# A nanobody against the helical face of RidA

The surface this nanobody covers is mostly helical, a patch of alanine, valine and aromatic side chains bordered by glutamates. It belongs to the enamine deaminase RidA, a YjgF/YER057c/UK114 family protein from Alphaproteobacteria. Every structure and outcome in this ranked series of variants is computed, not measured.

Target sequence: MIRHHLKSADAQGLSAVRSSSIAVVNGTAHMTVIPPLPIRHDQTAAEQAAAIFQEIERRLESVGSSKSRIAHITIWLSHLMYFQEVTEVWNEWVDPANPPVRACAQVNLANKNLKVEMIVVADAS

Starting nanobody: EVQLLESGGGEVQPGGSLRLSCAASGFTVGESIMSWYRQAPGKQREWVSYIFRSGWTKYAESVKGRFTISRDNAKNTLYLQMSSLRAEDTAVYYCAKISFSPSESENGGELTVWGQGTLVTVKP

Structure prediction before any mutation:
Amino acid sequence: MIRHHLKSADAQGLSAVRSSSIAVVNGTAHMTVIPPLPIRHDQTAAEQAAAIFQEIERRLESVGSSKSRIAHITIWLSHLMYFQEVTEVWNEWVDPANPPVRACAQVNLANKNLKVEMIVVADAS
Amino acid sequence: EVQLLESGGGEVQPGGSLRLSCAASGFTVGESIMSWYRQAPGKQREWVSYIFRSGWTKYAESVKGRFTISRDNAKNTLYLQMSSLRAEDTAVYYCAKISFSPSESENGGELTVWGQGTLVTVKP
């Protein structure tokens, strides 16, 4: 069984990509998260990561989950120079008793100002 | 409640030095990601420096080599030592703390708690 949670009407604009904010498949939640638009070139990777973590928690709450129930986070960085900075933010944010499995890689991201994007899999049963 | 109070601003000649202080309450500076930002007249607020929980520091390119962020955990205080000051460093300087609260952010997704700022003026 799969459920799709649509993005709000405010997020859908004429140029918006049609995608779900979160999908739940057999009690497993899936999401991808970027910082809220617009993404400014002067935002730091730490600011982008913190905004992403806030959004992750908000979406997990909407399906009865929490950061302690995250199984996996994949982190895409636009440049490896952001690795230590994003890792510092991660270490402050993560539930130290329930850290997710983590992968982190440099990837050419689809917005020139985007420094960090995350893919999240969590238990929502 | 989290509170941040900056001090140490003032007027200085080009090439001069100042030390800014930020007294914190309601949380522990040494266990938080702390930062300095600045806002010049008519400009957007811009990031200046971080000190992370681990003690690792990072600086904006425009201030690297001239500014040093530090903290005194016993006094729960953040510092910014500024040297070789230039006219373009004139701004209101803000102490800031990253927060992960899911509550609404006044700055549209920025999770930063701000002090009231202290004015630094570098004379032309």

Numbering runs sequentially along each chain, without an antibody scheme. Mutations always belong to the nanobody, and each trial is compared with the working design, the best variant so far.

## CDR3 and CDR2 around the target's Glu92

Trial 1 pairs p.Phe100Leu with p.Pro102Lys in CDR3. Phe100 rests against the target's Ala50, Phe53, Val89, Glu92 and Trp93, while Pro102 grazes its Gln54. The pair is predicted to be beneficial and enters the working design. Leu100 keeps the ring's partners except Phe53, and Lys102 forms a salt bridge with target Glu61, although the nanobody's Ile33 and Ser101 lose backbone hydrogen bonds. Either a better hydrophobic fit or the replacement of a rigid proline could be responsible.

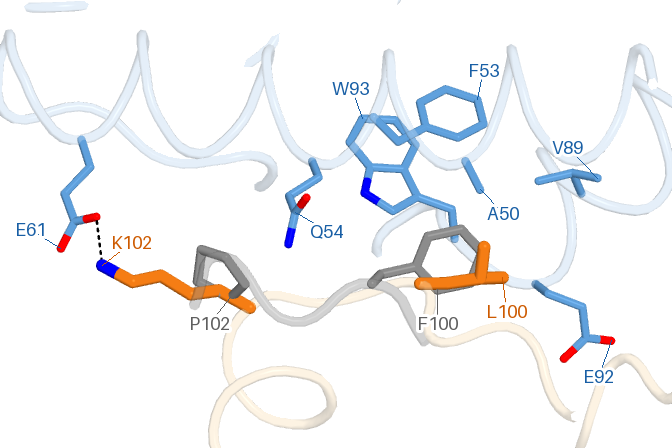
The p.Phe100Leu and p.Pro102Lys mutations, old side chains gray and new ones orange, with target residues including Ala50, Glu61, Val89 and Trp93 in blue. The close-ups each come from a single predicted structure, whose polar contacts are dashed; the text goes by what most predictions agree on, which may be fewer bonds.

Trial 2 combines p.Arg53Lys in CDR2 with p.Gly109Asp in CDR3. Arg53 lies against target Glu92 and forms a salt bridge with it, while Gly109 has no steady partner. The predicted effect is neutral, and neither mutation is kept. Lys53 still touches Glu92 without the bridge, and Asp109 brushes target Gln54. A long, positive side chain may be enough at 53.

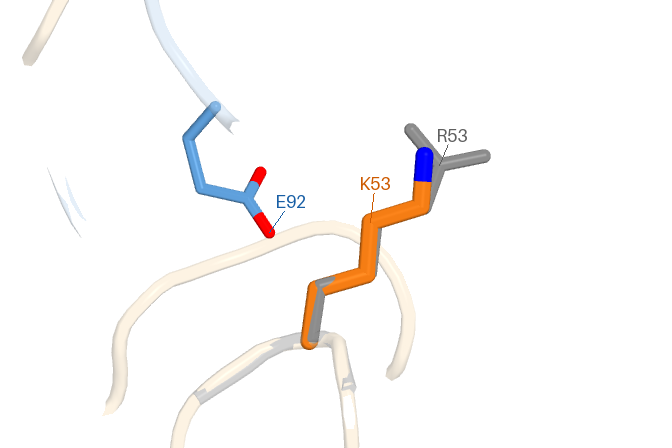
The p.Arg53Lys mutation beside target Glu92.

Trial 3, p.Leu100Arg, replaces the leucine seated against the target's Ala50, Val89, Glu92 and Trp93. It is expected to hurt badly, so leucine stays. Arginine retains only Glu92, probably because its charged tip suits the nonpolar patch poorly.

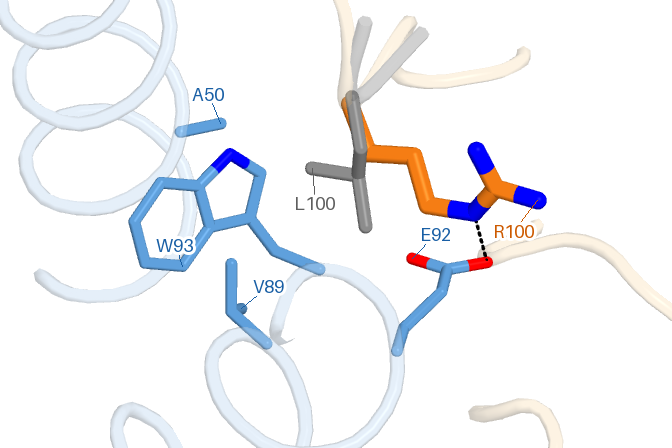
The p.Leu100Arg mutation with target Ala50, Val89, Glu92 and Trp93.

Trial 4 makes p.Arg53His, changing the arginine paired with target Glu92. The result is a large predicted loss, and arginine remains. The variant cannot be placed reliably on the target, so contacts offer no explanation. Histidine, shorter and mostly uncharged, may lack what arginine and lysine share.

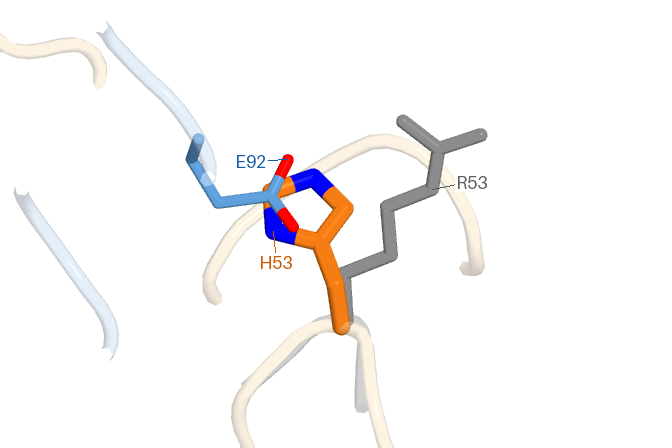
The p.Arg53His variant laid onto the working design's pose, near target Glu92.

## The target's Glu88 and Gln54

Trial 5 introduces p.Phe52Tyr and p.Lys102Tyr. Phe52 in CDR2 leans on the target's Glu85 and Glu88, and Lys102 bridges to its Glu61. The pair is predicted to be strongly deleterious and is dropped. Tyr52 keeps only Glu88, while Tyr102 trades the salt bridge for contact with target Arg58 and a backbone hydrogen bond to target Glu57. The added hydroxyl at 52 may fit poorly, but either tyrosine could be at fault.

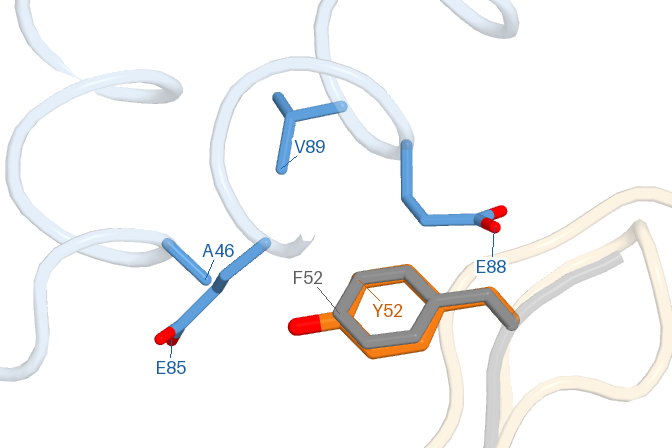
The p.Phe52Tyr mutation among target Ala46, Glu85, Glu88 and Val89.

Trial 6 changes CDR3 with p.Ser99Ile and p.Ser101His. Ser99 just reaches target Ala50, and Ser101 has no stable contact. The prediction is essentially unchanged, so both serines stay. The Ile99 backbone hydrogen-bonds to target Gln54, while His101 bonds to the target's Glu57 and Lys67 and rests on its Trp93. The nanobody's Leu111 loses Gln54, which may offset these additions.

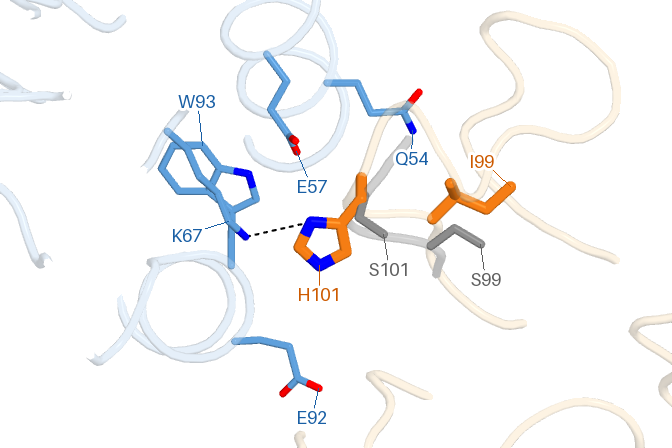
The p.Ser99Ile and p.Ser101His mutations with target Gln54, Glu57, Lys67 and Trp93.

Trial 7 brings p.Ser54Tyr and p.Leu111Trp. The nanobody's Ser54 hydrogen-bonds to target Glu88, and Leu111 lies on the target's Ala51 and Gln54. A large predicted loss follows, and neither is retained. Tyr54 gives up the bond and only skims target Glu92, while Trp111 shifts to touch and hydrogen-bond with target Glu47. Either ring may be too bulky for the original seat.

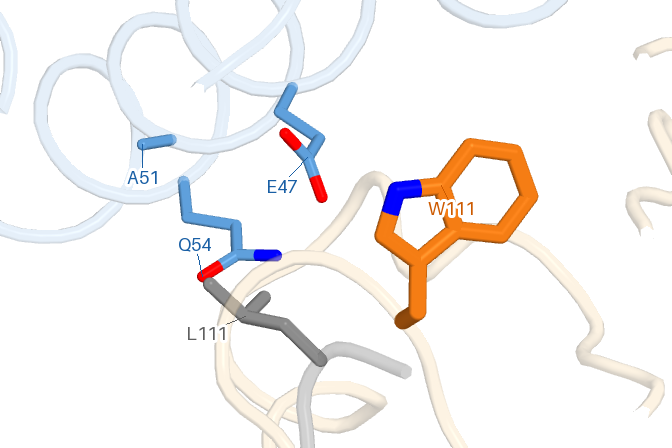
The p.Leu111Trp mutation with target Glu47, Ala51 and Gln54.

## Around the target's Ala46

Trial 8 applies p.Ile98Leu and p.Thr112Phe near the two ends of CDR3. Ile98 scarcely meets target Ala50, and Thr112 makes no consistent contact. Together they are expected to help, and both join the working design. Leu98 settles on the target's Ala46 and Ala50, while Phe112 and neighbouring Leu111 meet its Glu47. The nanobody's Ser99 also gains a backbone hydrogen bond to target Gln54. Fuller coverage of this helix is a plausible reason, though neither mutation can be credited alone.

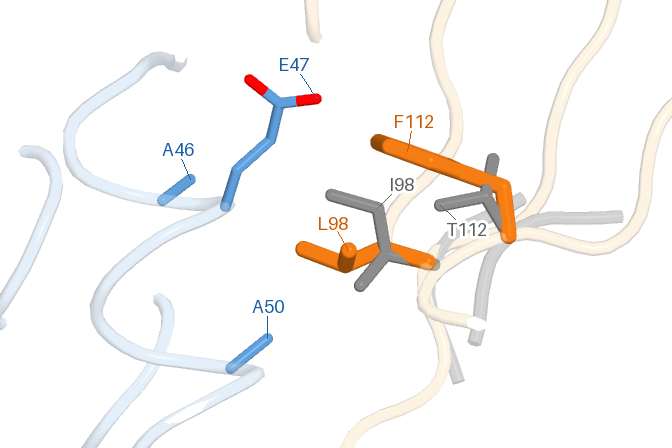
The p.Ile98Leu and p.Thr112Phe mutations with target Ala46, Glu47 and Ala50.

Trial 9 is p.Tyr50Leu in CDR2, where the tyrosine hydrogen-bonds to target Thr44 and covers both it and Ala46. The mutation is predicted to be deleterious and is set aside. Leu50 only grazes the target's Ala46 and Glu85. The nanobody's Phe52 and Lys58 gain packing against Glu85, but this apparently cannot replace tyrosine's reach and hydroxyl.

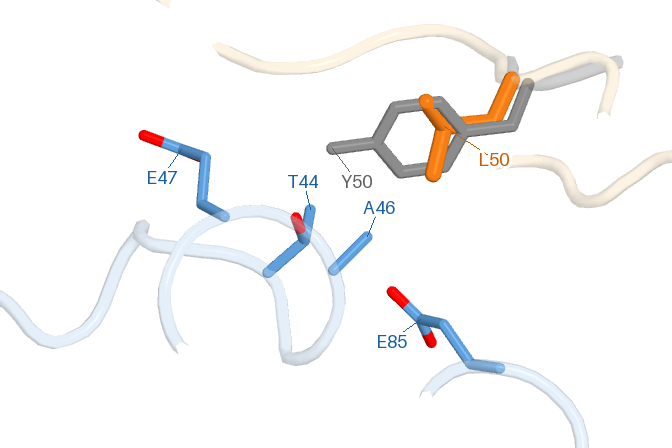
The p.Tyr50Leu mutation with target Thr44, Ala46, Glu47 and Glu85.

Trial 10 joins p.Leu98Met to p.Ser105Leu. Leu98 covers the target's Ala46 and Ala50, while Ser105, midway along CDR3, brushes its Gln54. The pair is predicted to be neutral and is not carried forward. Met98 extends to target Val89 and Leu105 rests on Gln54, but the nanobody's Leu100 loses target Trp93. Packing seems to be redistributed more than improved.

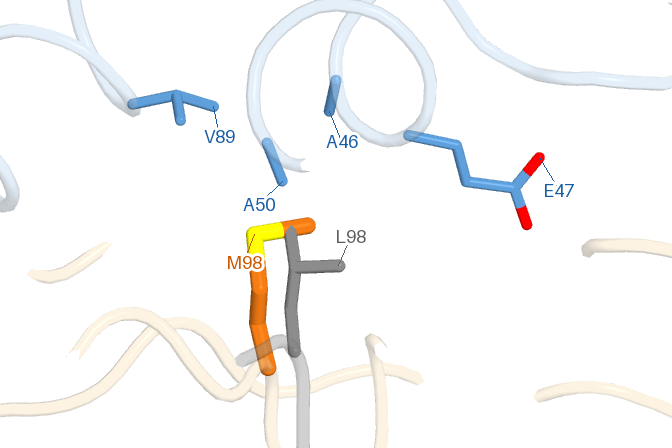
The p.Leu98Met mutation with target Ala46, Glu47, Ala50 and Val89.

Trial 11 alters CDR2 with p.Phe52Ile and p.Lys58Phe. Phe52 now touches the target's Ala46 and Glu88, and Lys58 forms a salt bridge with its Glu85. The combination is expected to hurt severely and is discarded. No dependable binding arrangement emerges. Losing the flat ring, the charge pairing or both may unseat CDR2.

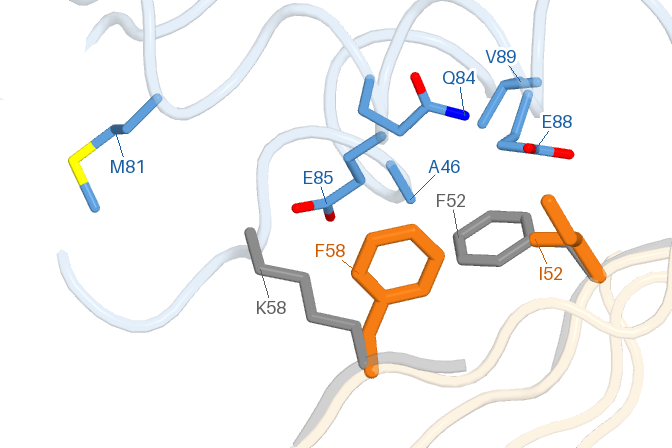
The p.Phe52Ile and p.Lys58Phe variant laid onto the working design's pose, near target Ala46, Gln84, Glu85 and Glu88.

## CDR3 along the target's Ala50 to Glu61

Trial 12 makes p.Ser99Leu, at a residue whose backbone hydrogen-bonds to target Gln54. It yields a predicted gain and becomes the working design. That bond persists, and the nanobody's Lys102 and Glu110 add backbone hydrogen bonds to target Glu57 and Gln54, respectively, while its Phe52 leaves target Ala46. Leucine gains no partner itself, so it may act by shaping the loop.

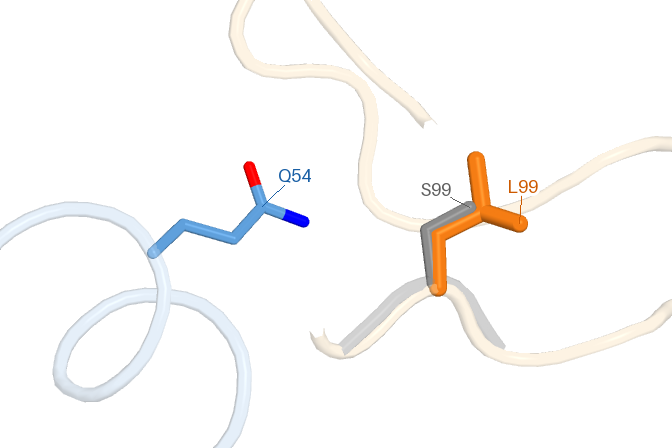
The p.Ser99Leu mutation beside target Gln54.

Trial 13, p.Gly109Thr, changes a glycine lightly touching the target's Gln54 and Arg58. Little difference is predicted, and glycine stays. Threonine is just as peripheral, which may explain the tolerance, although the nanobody's Gly108 gains a backbone hydrogen bond to Arg58 and its Lys102 settles against target Glu61.

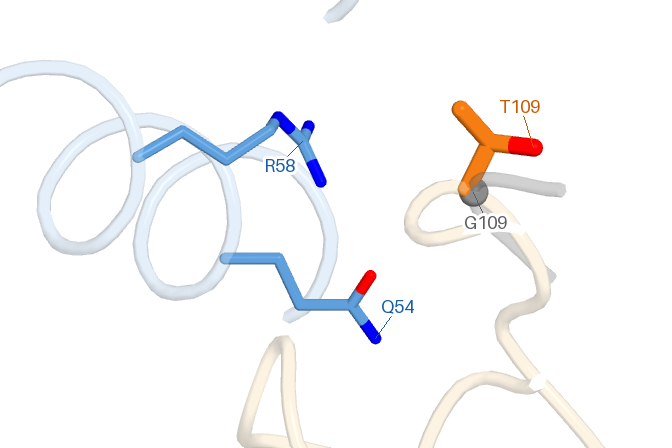
The p.Gly109Thr mutation with target Gln54 and Arg58.

Trial 14 combines p.Leu98Asp and p.Leu100Val. Leu98 sits on the target's Ala46 and Ala50, and Leu100 on its Ala50, Val89, Glu92 and Trp93. The predicted loss is large, so both leucines remain. The modelled complex is too uncertain to read contacts from. Aspartate would put charge against nonpolar surface and valine may be too short, but their effects cannot be separated.

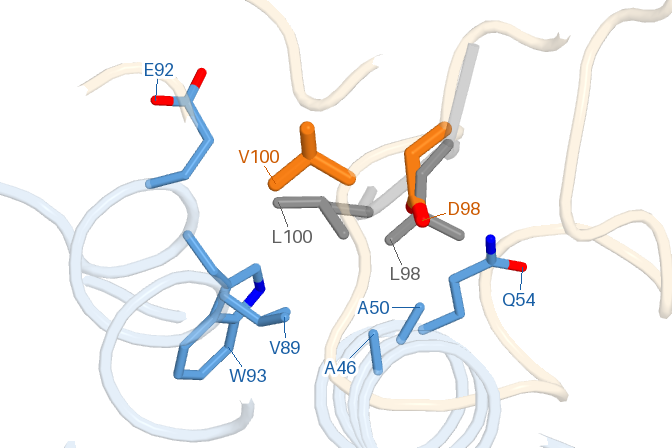
The p.Leu98Asp and p.Leu100Val variant laid onto the working design's pose, near target Ala46, Ala50, Val89 and Trp93.

Trial 15 pairs p.Glu31His in CDR1 with p.Lys102Leu. Glu31 skims target Glu92. Lys102 lies along the target's Glu57 and Arg58, with a backbone hydrogen bond to Glu57 and a salt bridge to Glu61. The outcome is predicted to be neutral, leaving the working design unchanged. His31 stays marginal, and Leu102 keeps everything but the salt bridge, suggesting that this charge pair is dispensable.

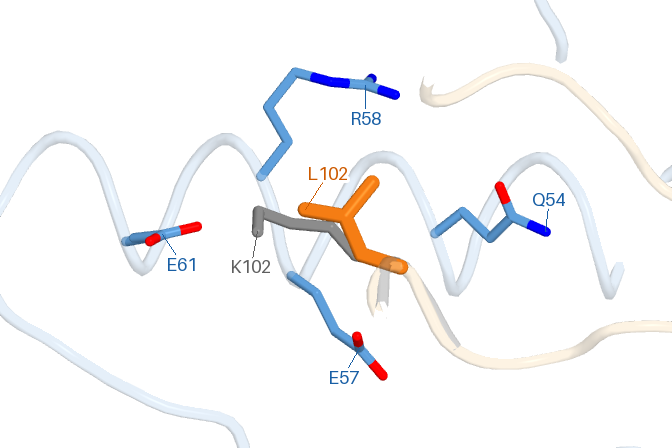
The p.Lys102Leu mutation with target Gln54, Glu57, Arg58 and Glu61.

## The whole interface

The best design overall comes from trial 12 and carries p.Ile98Leu, p.Ser99Leu, p.Phe100Leu, p.Pro102Lys and p.Thr112Phe. It shows a large predicted gain over the start, with a confidently modelled interface.

Final nanobody: EVQLLESGGGEVQPGGSLRLSCAASGFTVGESIMSWYRQAPGKQREWVSYIFRSGWTKYAESVKGRFTISRDNAKNTLYLQMSSLRAEDTAVYYCAKLLLSKSESENGGELFVWGQGTLVTVKP

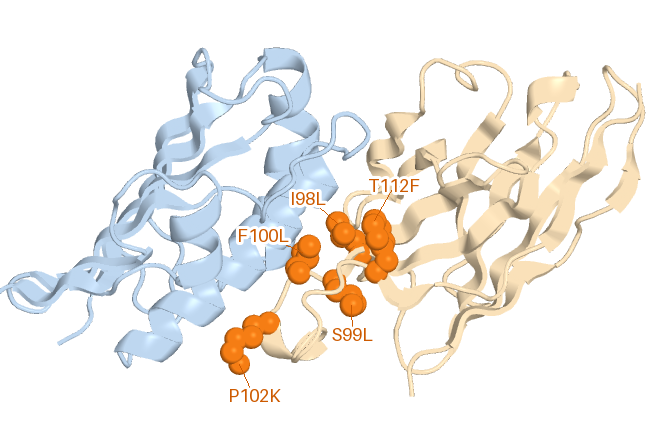
The final complex, target pale blue and nanobody pale orange, with side chains that differ from the start as orange spheres.

The predictions favor a hydrophobic CDR3. Leucines at nanobody positions 98 and 100 cover the target's Ala46, Ala50, Val89 and Trp93, with Leu111 and Phe112 alongside at its Glu47. Leucine is also favored at 99, where the loop's backbone meets target Gln54.

Around that core, they favor CDR2 residues suited to a polar, acidic rim: Tyr50 for target Thr44, the rings of Phe52 and Trp56 against target Glu85 and Glu88, and arginine or lysine at 53 for target Glu92. The small Ser54 and positive Lys58 also look worth keeping, though they, like Phe52, change only in paired mutations.

Nanobody positions 31, 105 and 109 appear more forgiving. The predictions argue against charge on the nonpolar patch, histidine at 53 and leucine at 50, and, less certainly, against bulky rings at 54 or 111.